Biochemist: The target is a secreted protein from Pseudomonadota, with this sequence: MKKLFLRSISLACLTSATLLASPVIANDKVVEQIDLGLELYQQGDYGAAITELEFAINDIRKMMSAGISETFPDAPSGWTATEASKGDSGAALMGGGSALTRKYTQDDGNGRMEATLMVDNPMVQGMGAMLNNPALIAAQKNMERIRIGREAGILKWVPERGNAEATLLLNGRILMQVKGRNLADPDPVVSLLRAWDLDALREKAAR

The starting design is a 77-residue minibinder: SIEGLVRTALLYLFLALMVDEPDEKRSLKLGFFDYLNRVREAVAKQPASAKILSLLKFMNRMEVIFKKQIAEEDANQ

Co-folded model of the target and the binder:
């Protein structure tokens, strides 16, 4: 009679999920910064708490930027690209979003393109407002509304100077821009926007 | 509404950055200052959300930048 109880206990032990109790350690510095910020706040040292929490936020943004940098398209045929790099101090001035750039140089010509990406920047709202007011776009010389997949954007083309600028708003949250100069037509700029891995970008920015 | 004023101010700001013609660009910067002042007046009269106050802080920084640019343009006349 007692042998049946041992079998029941054995089945219960098989429900242990993962032995992956070890968290990824990459975030230990950020956790320490958050914990110190909380400690300083609890002590009433609000200025120091703000400073420490801003350090933690900045480090988190750097981690996000690394993933987002990988989404920039490779150089098209006939072009050479630099590595994607951080936008300069604009992120702090622009309300704390990420700003990254990648530069593209034409191999056998004078053409240049620069791709820029901003996440959660307040200018997303200005772009959204412009896209919702097509009369404003139509009133501007050299501007037209464009679509890339299901996403709406604005193309500026100044043929006299060979300047193109295409701007795309992704998920109402991510501002994407490609500026080109010394171009014969705007197609390289639009094609570079199309070459961006938008699915990877949506996933990386959602985190 | 405050939200509508903020949206209009940010629209002027975005247009000022996008437009290349210098006189039009300057006019759009002035439109941004006008709507930013309207936001300030509205915020003084009624409570504003933390989001609105954060956007106001951002727009205040952009005002400083644009006023510097205009002053440099005026000095180069």
């Amino acid at each position: 009679m007692k042998k049946l109880f041992l079998r029941s206990i054995s089945l219960a032990c098989l429900t242990s999920a993962t032995l992956l109790a070890s968290p990824v350690i990459a975030n230990d510095k950020v956790v320490e910064q958050i914990d110190l910020g909380l400690e300083l706040y609890q002590q009433g040292d609000y200025g120091a708490a703000i400073t420490e929490l801003e350090f933690a936020i900045n480090d988190i943004r750097k981690m996000m930027s690394a993933g987002i940098s990988e989404t920039f398209p490779d150089a098209p045929s006939g072009w050479t690209a630099t590595e994607a790099s951080k936008g300069d101090s604009g992120a702090a001035l622009m309300g704390g979003g990420s700003a990254l750039t990648r530069k593209y140089t034409q191999d056998d010509g004078n053409g240049r393109m620069e791709a820029t990406l901003m996440v959660d920047n307040p200018m997303v709202q200005g772009m959204g407002a412009m896209l919702n007011n097509p009369a404003l776009i139509a009133a501007q010389k050299n501007m037209e509304r464009i679509r890339i997949g299901r996403e709406a954007g604005i193309l500026k083309w100044v043929p006299e100077r060979g300047n193109a600028e295409a701007t795309l708003l992704l998920n109402g949250r991510i501002l994407m821009q490609v500026k080109g100069r010394n171009l014969a037509d705007p197609d390289p700029v639009v094609s570079l926007l199309r070459a961006w891995d938008l699915d990877a970008l949506r996933e990386k920015a959602a985190r | 509404s405050i939200e509508g004023l903020v949206r209009t101010a940010l629209l002027y700001l975005f247009l000022a950055l996008m437009v290349d013609e210098p006189d039009e660009k300057r006019s759009l910067k002035l439109g941004f200052f006008d709507y930013l002042n309207r936001v300030r007046e509205a915020v003084a009269k009624q409570p504003a959300s933390a989001k609105i106050l954060s956007l106001l802080k951002f727009m205040n920084r952009m005002e400083v930048i644009f006023k510097k640019q205009i002053a440099e343009e005026d000095a180069n006349q």

Every structure and effect here comes from comparing computer predictions of the interface, not from measurement.

What happens with L to W at position 13 of the binder?

Structural biologist: It is predicted to impair binding. L13, on the first helix, rests against target M123. Tryptophan keeps that contact, reaches target L93, M94 and P122, and hydrogen bonds to the L93 backbone. However, binder R7 loses target A129 and binder F58 loses target M123, so the bulky ring may disturb the fit elsewhere. The start remains our baseline.

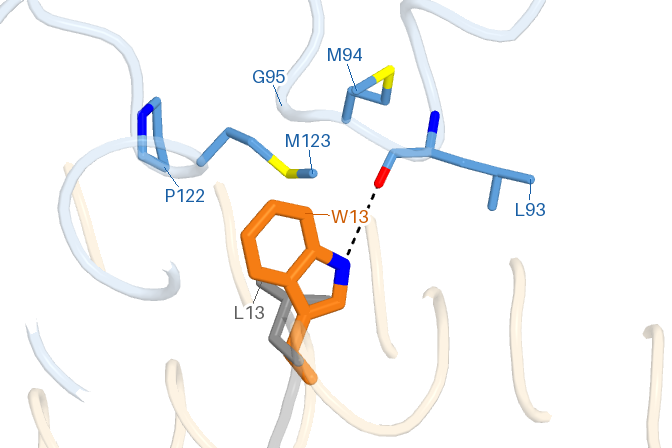
L to W at position 13 beside target L93, M94, P122 and M123, with the old side chain gray, the new one orange and target residues blue. Each close-up shows one of several predicted models, with close polar atoms joined by dashes; the text counts only contacts that most of the models share.

Biochemist: What about F to V at position 58?

Structural biologist: This mutant is less likely to bind, by the model. From the binder's third helix, F58 covers target M94, P122 and M123. The mutant has no reliable predicted placement, but a short valine probably cannot span that nonpolar patch.

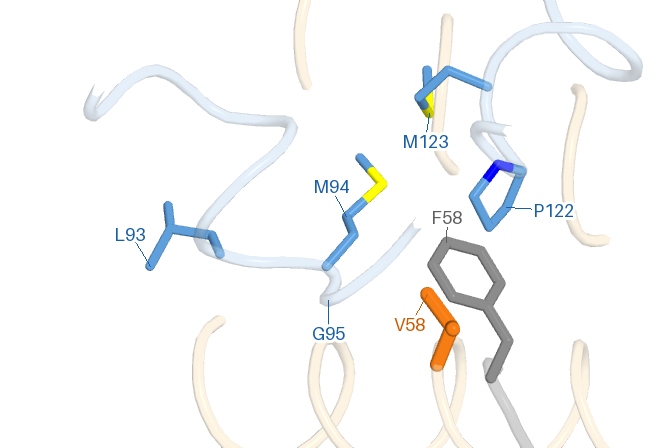
F to V at position 58, with target M94, P122 and M123.

Biochemist: And S to G at position 1, together with R to K at position 61?

Structural biologist: Predicted affinity is about the same, so neither is kept. Neither serine nor glycine engages the target consistently at the binder's tip. On the third helix, R61 only grazes target G95, and lysine keeps the charge without making a lasting contact.

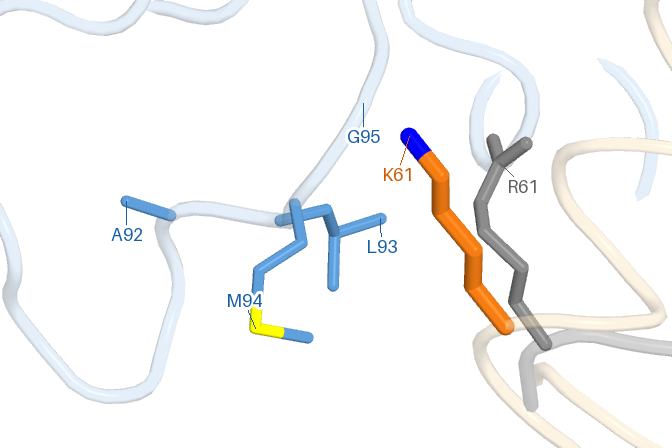
R to K at position 61, near target A92, L93, M94 and G95.

Biochemist: How does M to F at position 18 fare?

Structural biologist: Predicted affinity is lower. M18, at the end of the binder's first helix, lies against target E165 and makes a backbone hydrogen bond to target K156. Phenylalanine keeps both and adds target M143 and I154, so the contacts don't explain the loss. Perhaps a rigid ring fits less comfortably than flexible methionine.

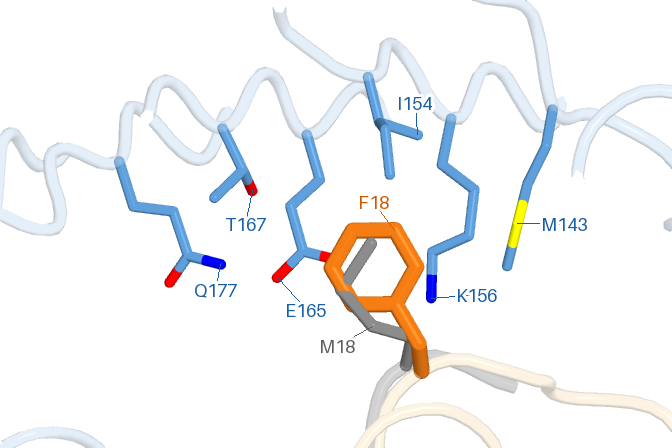
M to F at position 18, among target M143, I154, K156 and E165.

Biochemist: What does D to W at position 20 do?

Structural biologist: The model makes this mutant less likely to bind. D20, in the loop after the binder's first helix, forms a salt bridge with target K156. The tryptophan's placement is uncertain, but an uncharged ring cannot replace that pairing, which may account for the loss.

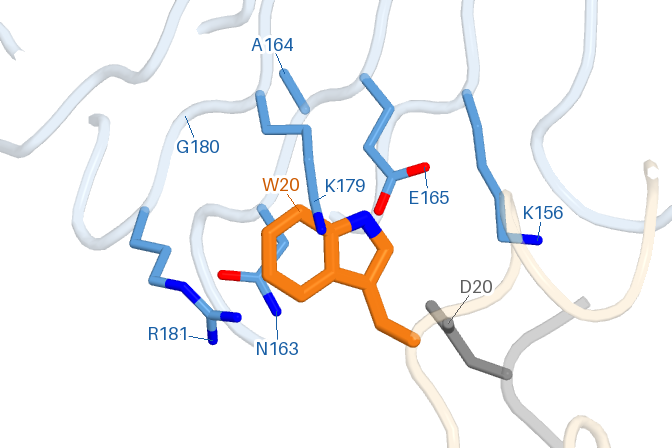
D to W at position 20, with target K156, E165 and K179.

Biochemist: And F to Y at position 14?

Structural biologist: Predicted binding is essentially unchanged, and the baseline stays. F14, on the binder's first helix, sits among target M123, G126, M127 and M130. Tyrosine holds those contacts and adds target I154, while binder M18 settles against target K156. The shared aromatic ring seems to do the work, with the hydroxyl merely tolerated.

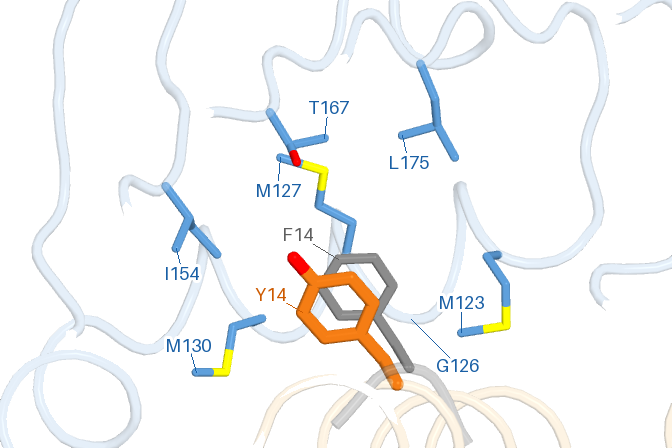
F to Y at position 14, among target M123, G126, M127, M130 and I154.

Biochemist: Suppose F to Y at position 14 comes with D to H at position 20?

Structural biologist: That pair is predicted to impair binding severely. The model cannot place it with confidence, so the ring's contacts around target M127 are uncertain. Since tyrosine alone is neutral, suspicion falls on histidine, which lacks the negative charge that pairs with target K156.

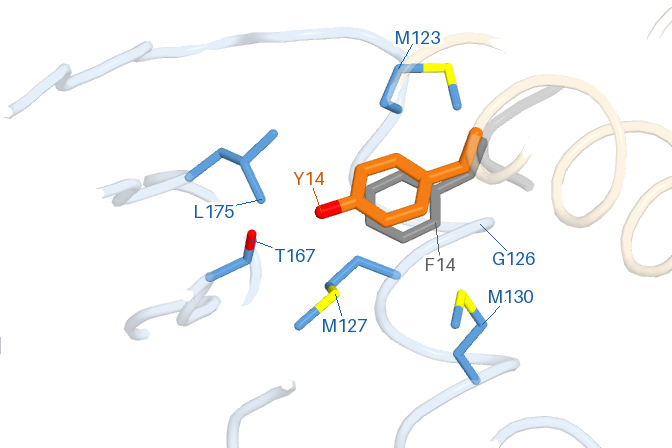
F to Y at position 14 in the double mutant, with target M123, M127 and M130.

Biochemist: What about V to K at position 19 with E to S at position 24?

Structural biologist: Predicted affinity is far lower. Binder V19, in the loop, brushes target Q140 and M143, and binder E24, on the second helix, hydrogen bonds to that same Q140. No dependable arrangement emerges for the mutant. Serine may be too short for the bond, and lysine may be repelled by target K156, but their effects cannot be separated.

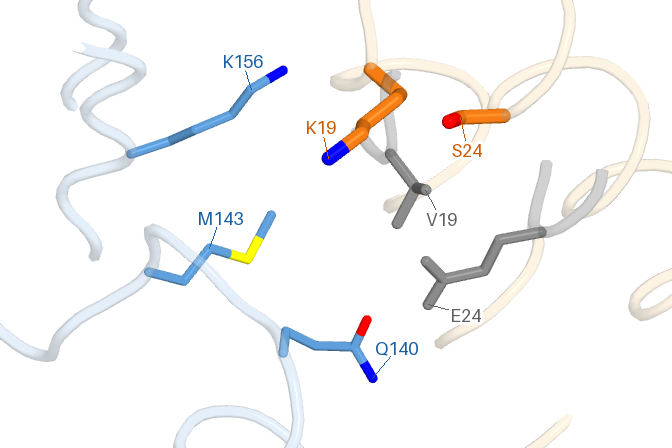
V to K at position 19 and E to S at position 24, with target Q140, M143 and K156.

Biochemist: And L to K at position 13?

Structural biologist: By the model, it is much less likely to bind. Leucine meets target M123, whereas the lysine mutant has no trustworthy placement. Burying a charge against that greasy surface would probably be costly.

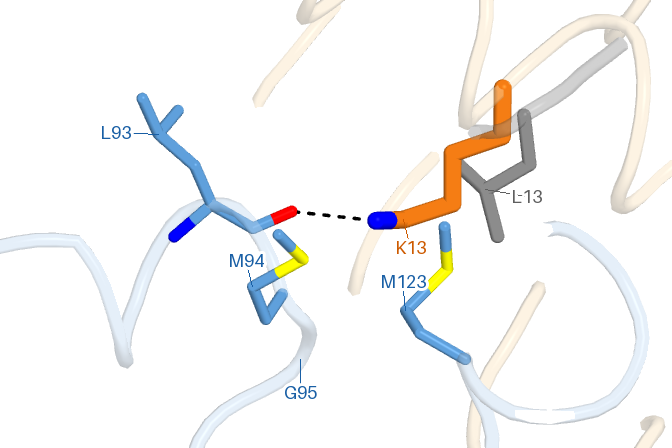
L to K at position 13, near target L93, M94 and M123.

Biochemist: How about L to M at position 15?

Structural biologist: It is predicted to improve binding greatly, and becomes the baseline. On the binder's first helix, L15 touches only target M130, while methionine also reaches target L136. Elsewhere, binder L10 gains target M123 and binder L17 gains target M94. The longer, unbranched side chain may let the whole helix seat more closely.

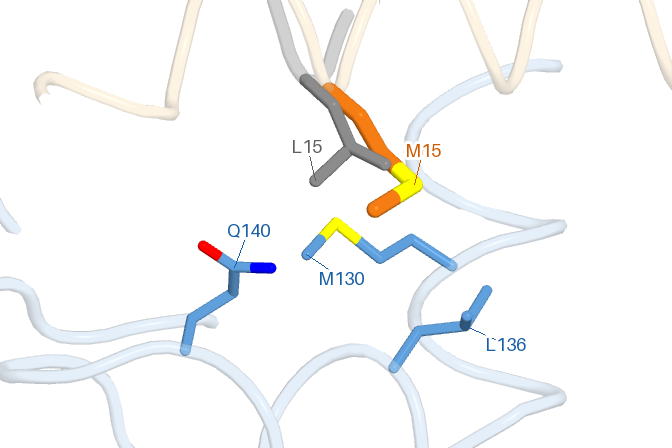
L to M at position 15, with target M130, L136 and Q140.

Biochemist: On that baseline, what does L to F at position 10 do?

Structural biologist: Predicted affinity hardly moves, so leucine stays. Binder L10, on the first helix, lies against target M123 and Q125. Phenylalanine adds target P122, but leucine apparently supplies enough nonpolar surface already.

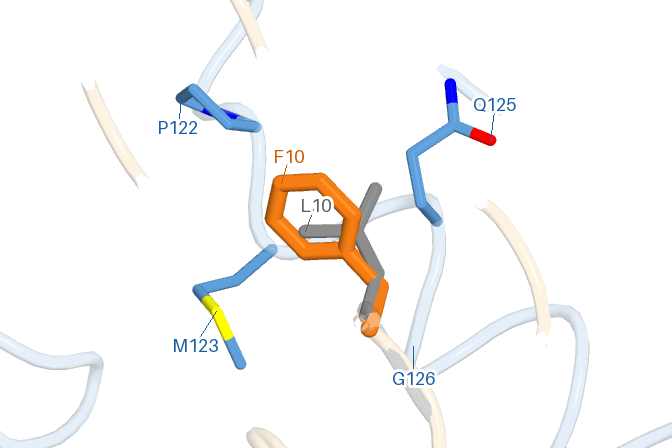
L to F at position 10, beside target P122, M123 and Q125.

Biochemist: And M to R at position 18 with F to Q at position 58?

Structural biologist: This mutant is far less likely to bind, according to the model. In the baseline, binder M18 makes its backbone hydrogen bond to target K156, and binder F58 covers target M94, G95, P122 and M123. The new contacts can't be read reliably. Both mutations trade nonpolar side chains for polar ones, and either could be responsible.

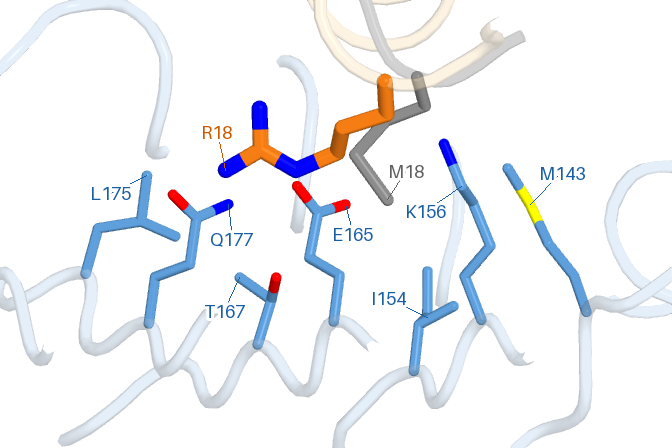
M to R at position 18, with target M143, I154, K156 and E165.

Biochemist: What about L to V at position 17 with K to A at position 57?

Structural biologist: Predicted affinity is higher, and both mutations join the baseline. On the binder's first helix, L17 meets target M94, whereas valine meets target A92 and L93. Binder M18 gains packing against target K156, though binder L10 loses target M123. Position 57, on the third helix, has no persistent target contact either way. That makes valine the more obvious candidate, but neither mutation is seen alone.

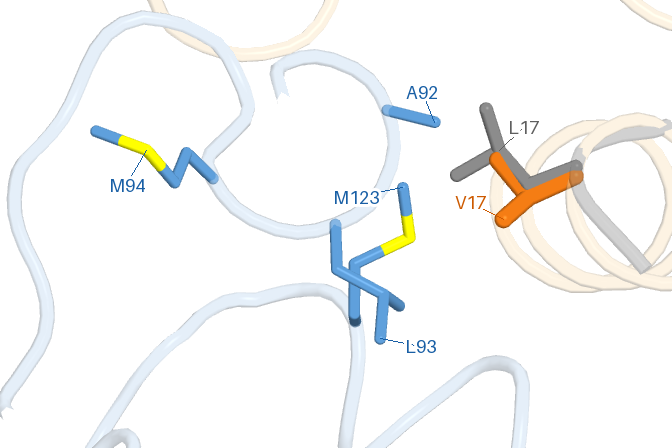
L to V at position 17, with target A92, L93 and M94.

Biochemist: With those in place, how does M to F at position 18 fare?

Structural biologist: Here it is predicted to impair binding greatly. Methionine nestles against target I154 and K156. Phenylalanine keeps these and the backbone hydrogen bond, and adds target M130, M143 and T167, but binder D20 loses a hydrogen bond to target N142. The ring may wedge in at the neighboring loop's expense; touching more residues need not mean fitting better.

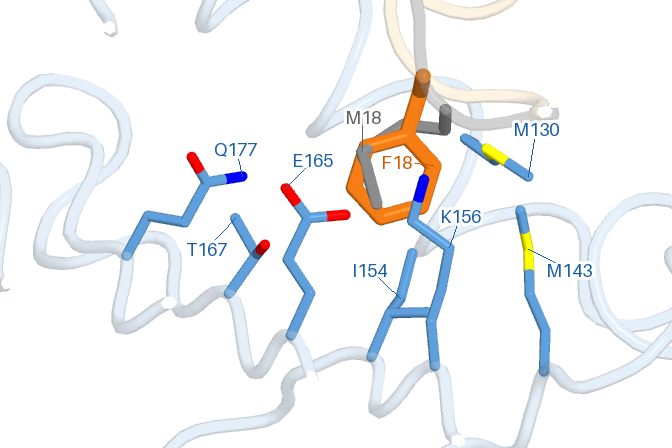
M to F at position 18, among target M130, M143, I154, K156 and T167.

Biochemist: And L to A at position 10 with M to R at position 18?

Structural biologist: Predicted affinity is much lower. Alanine retains leucine's contact with target Q125 and adds target P122. Arginine keeps the backbone bond to target K156 and forms a salt bridge with target E165, but gives up packing against target I154 and K156. Binder L55 gains target N121, while binder D20 loses its bond to target N142. Reduced nonpolar packing at either mutated position could outweigh the new salt bridge.

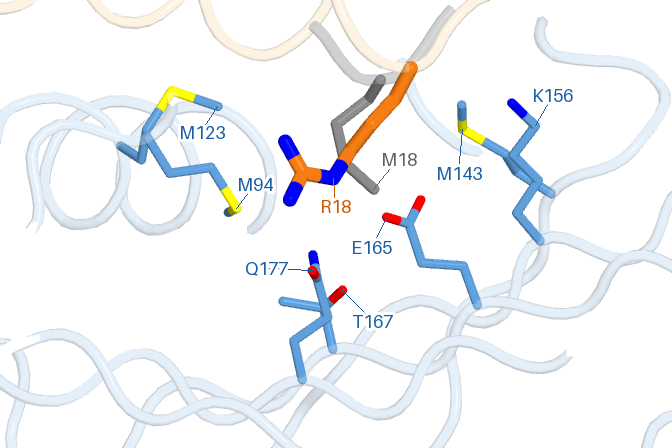
M to R at position 18, near target M143, K156 and E165.

Biochemist: What does L to A at position 13 do?

Structural biologist: The mutant is more likely to bind, by the model, and becomes the baseline. Alanine still touches target M123. Binder L10 gains target P122, binder F14 gains target I154 and binder M62 gains target M94, although binder D20 loses its bond to target N142. Given the losses with tryptophan and lysine, a small nonpolar residue here probably lets its neighbors draw closer.

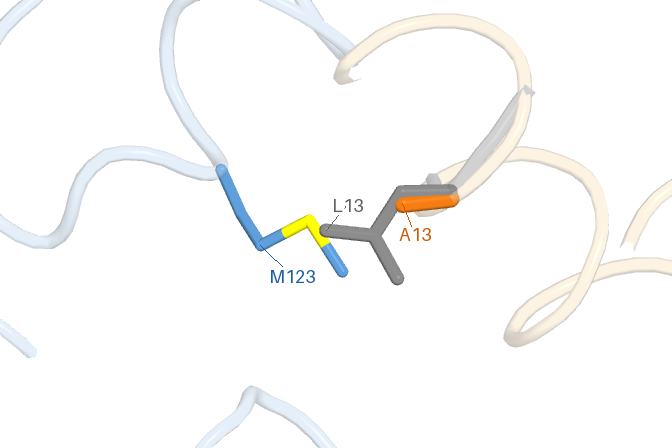
L to A at position 13, beside target M123.

Biochemist: How about V to I at position 19?

Structural biologist: Predicted binding stays about level, so valine remains. Both side chains lean on target Q140 from the loop, and binder F14 loses target I154 in the mutant. The extra carbon appears to offer little.

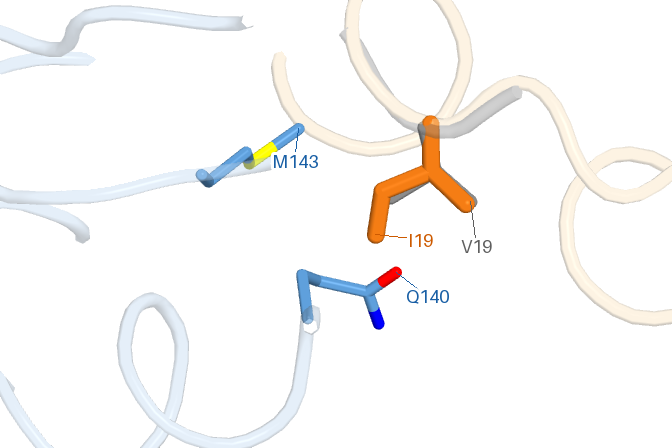
V to I at position 19, with target Q140 and M143.

Biochemist: And L to A at position 10 by itself?

Structural biologist: It is predicted to impair binding sharply. Leucine spans target P122 and Q125, while alanine retains only Q125. Since phenylalanine is tolerated, this position seems to need nonpolar bulk. It also means arginine cannot be assigned all the blame in the earlier mutant containing this alanine.

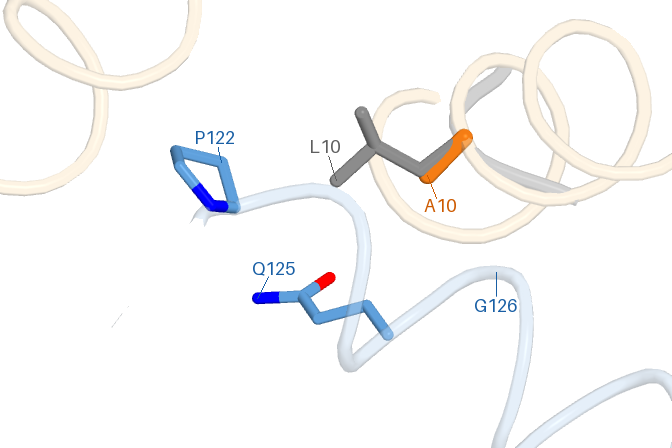
L to A at position 10, with target P122, Q125 and G126.

Biochemist: Which design comes out best overall?

Structural biologist: The one carrying L to A at position 13, L to M at position 15, L to V at position 17 and K to A at position 57. Its predicted affinity is far higher than the start's, and its interface is modelled with confidence. Its sequence is: SIEGLVRTALLYAFMAVMVDEPDEKRSLKLGFFDYLNRVREAVAKQPASAKILSLLAFMNRMEVIFKKQIAEEDANQ

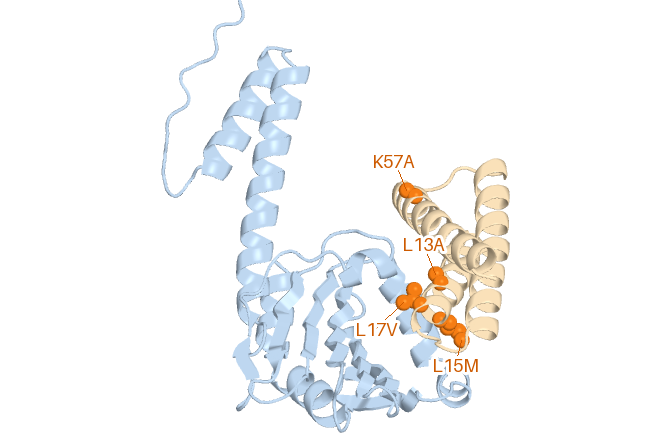
The whole final complex, with the target pale blue, the binder pale orange and side chains that differ from the start as orange spheres.

Biochemist: So what does this target want from a binder?

Structural biologist: The predictions favor a nonpolar first helix fitted to the target's methionine-rich surface around M123, M127 and M130. On the binder, that means a sizable hydrophobic residue at 10, an aromatic ring at 14, flexible methionines at 15 and 18, and a small alanine at 13. Valine at 17 is favored, at least alongside alanine at 57. Binder L11 also lies against target A129, M130 and L136, though no mutant tests it.

From the third helix, the predictions favor binder F58 covering target M94, P122 and M123. At the polar edge, they favor keeping binder D20 paired with target K156 and, less certainly, binder E24 bonded to target Q140. They disfavor bulk or positive charge at binder position 13, phenylalanine at 18, shrinking 10 or 58, and removing the acid at 20. Positive charges at 18 and 19 also look risky, though they appear only alongside other mutations.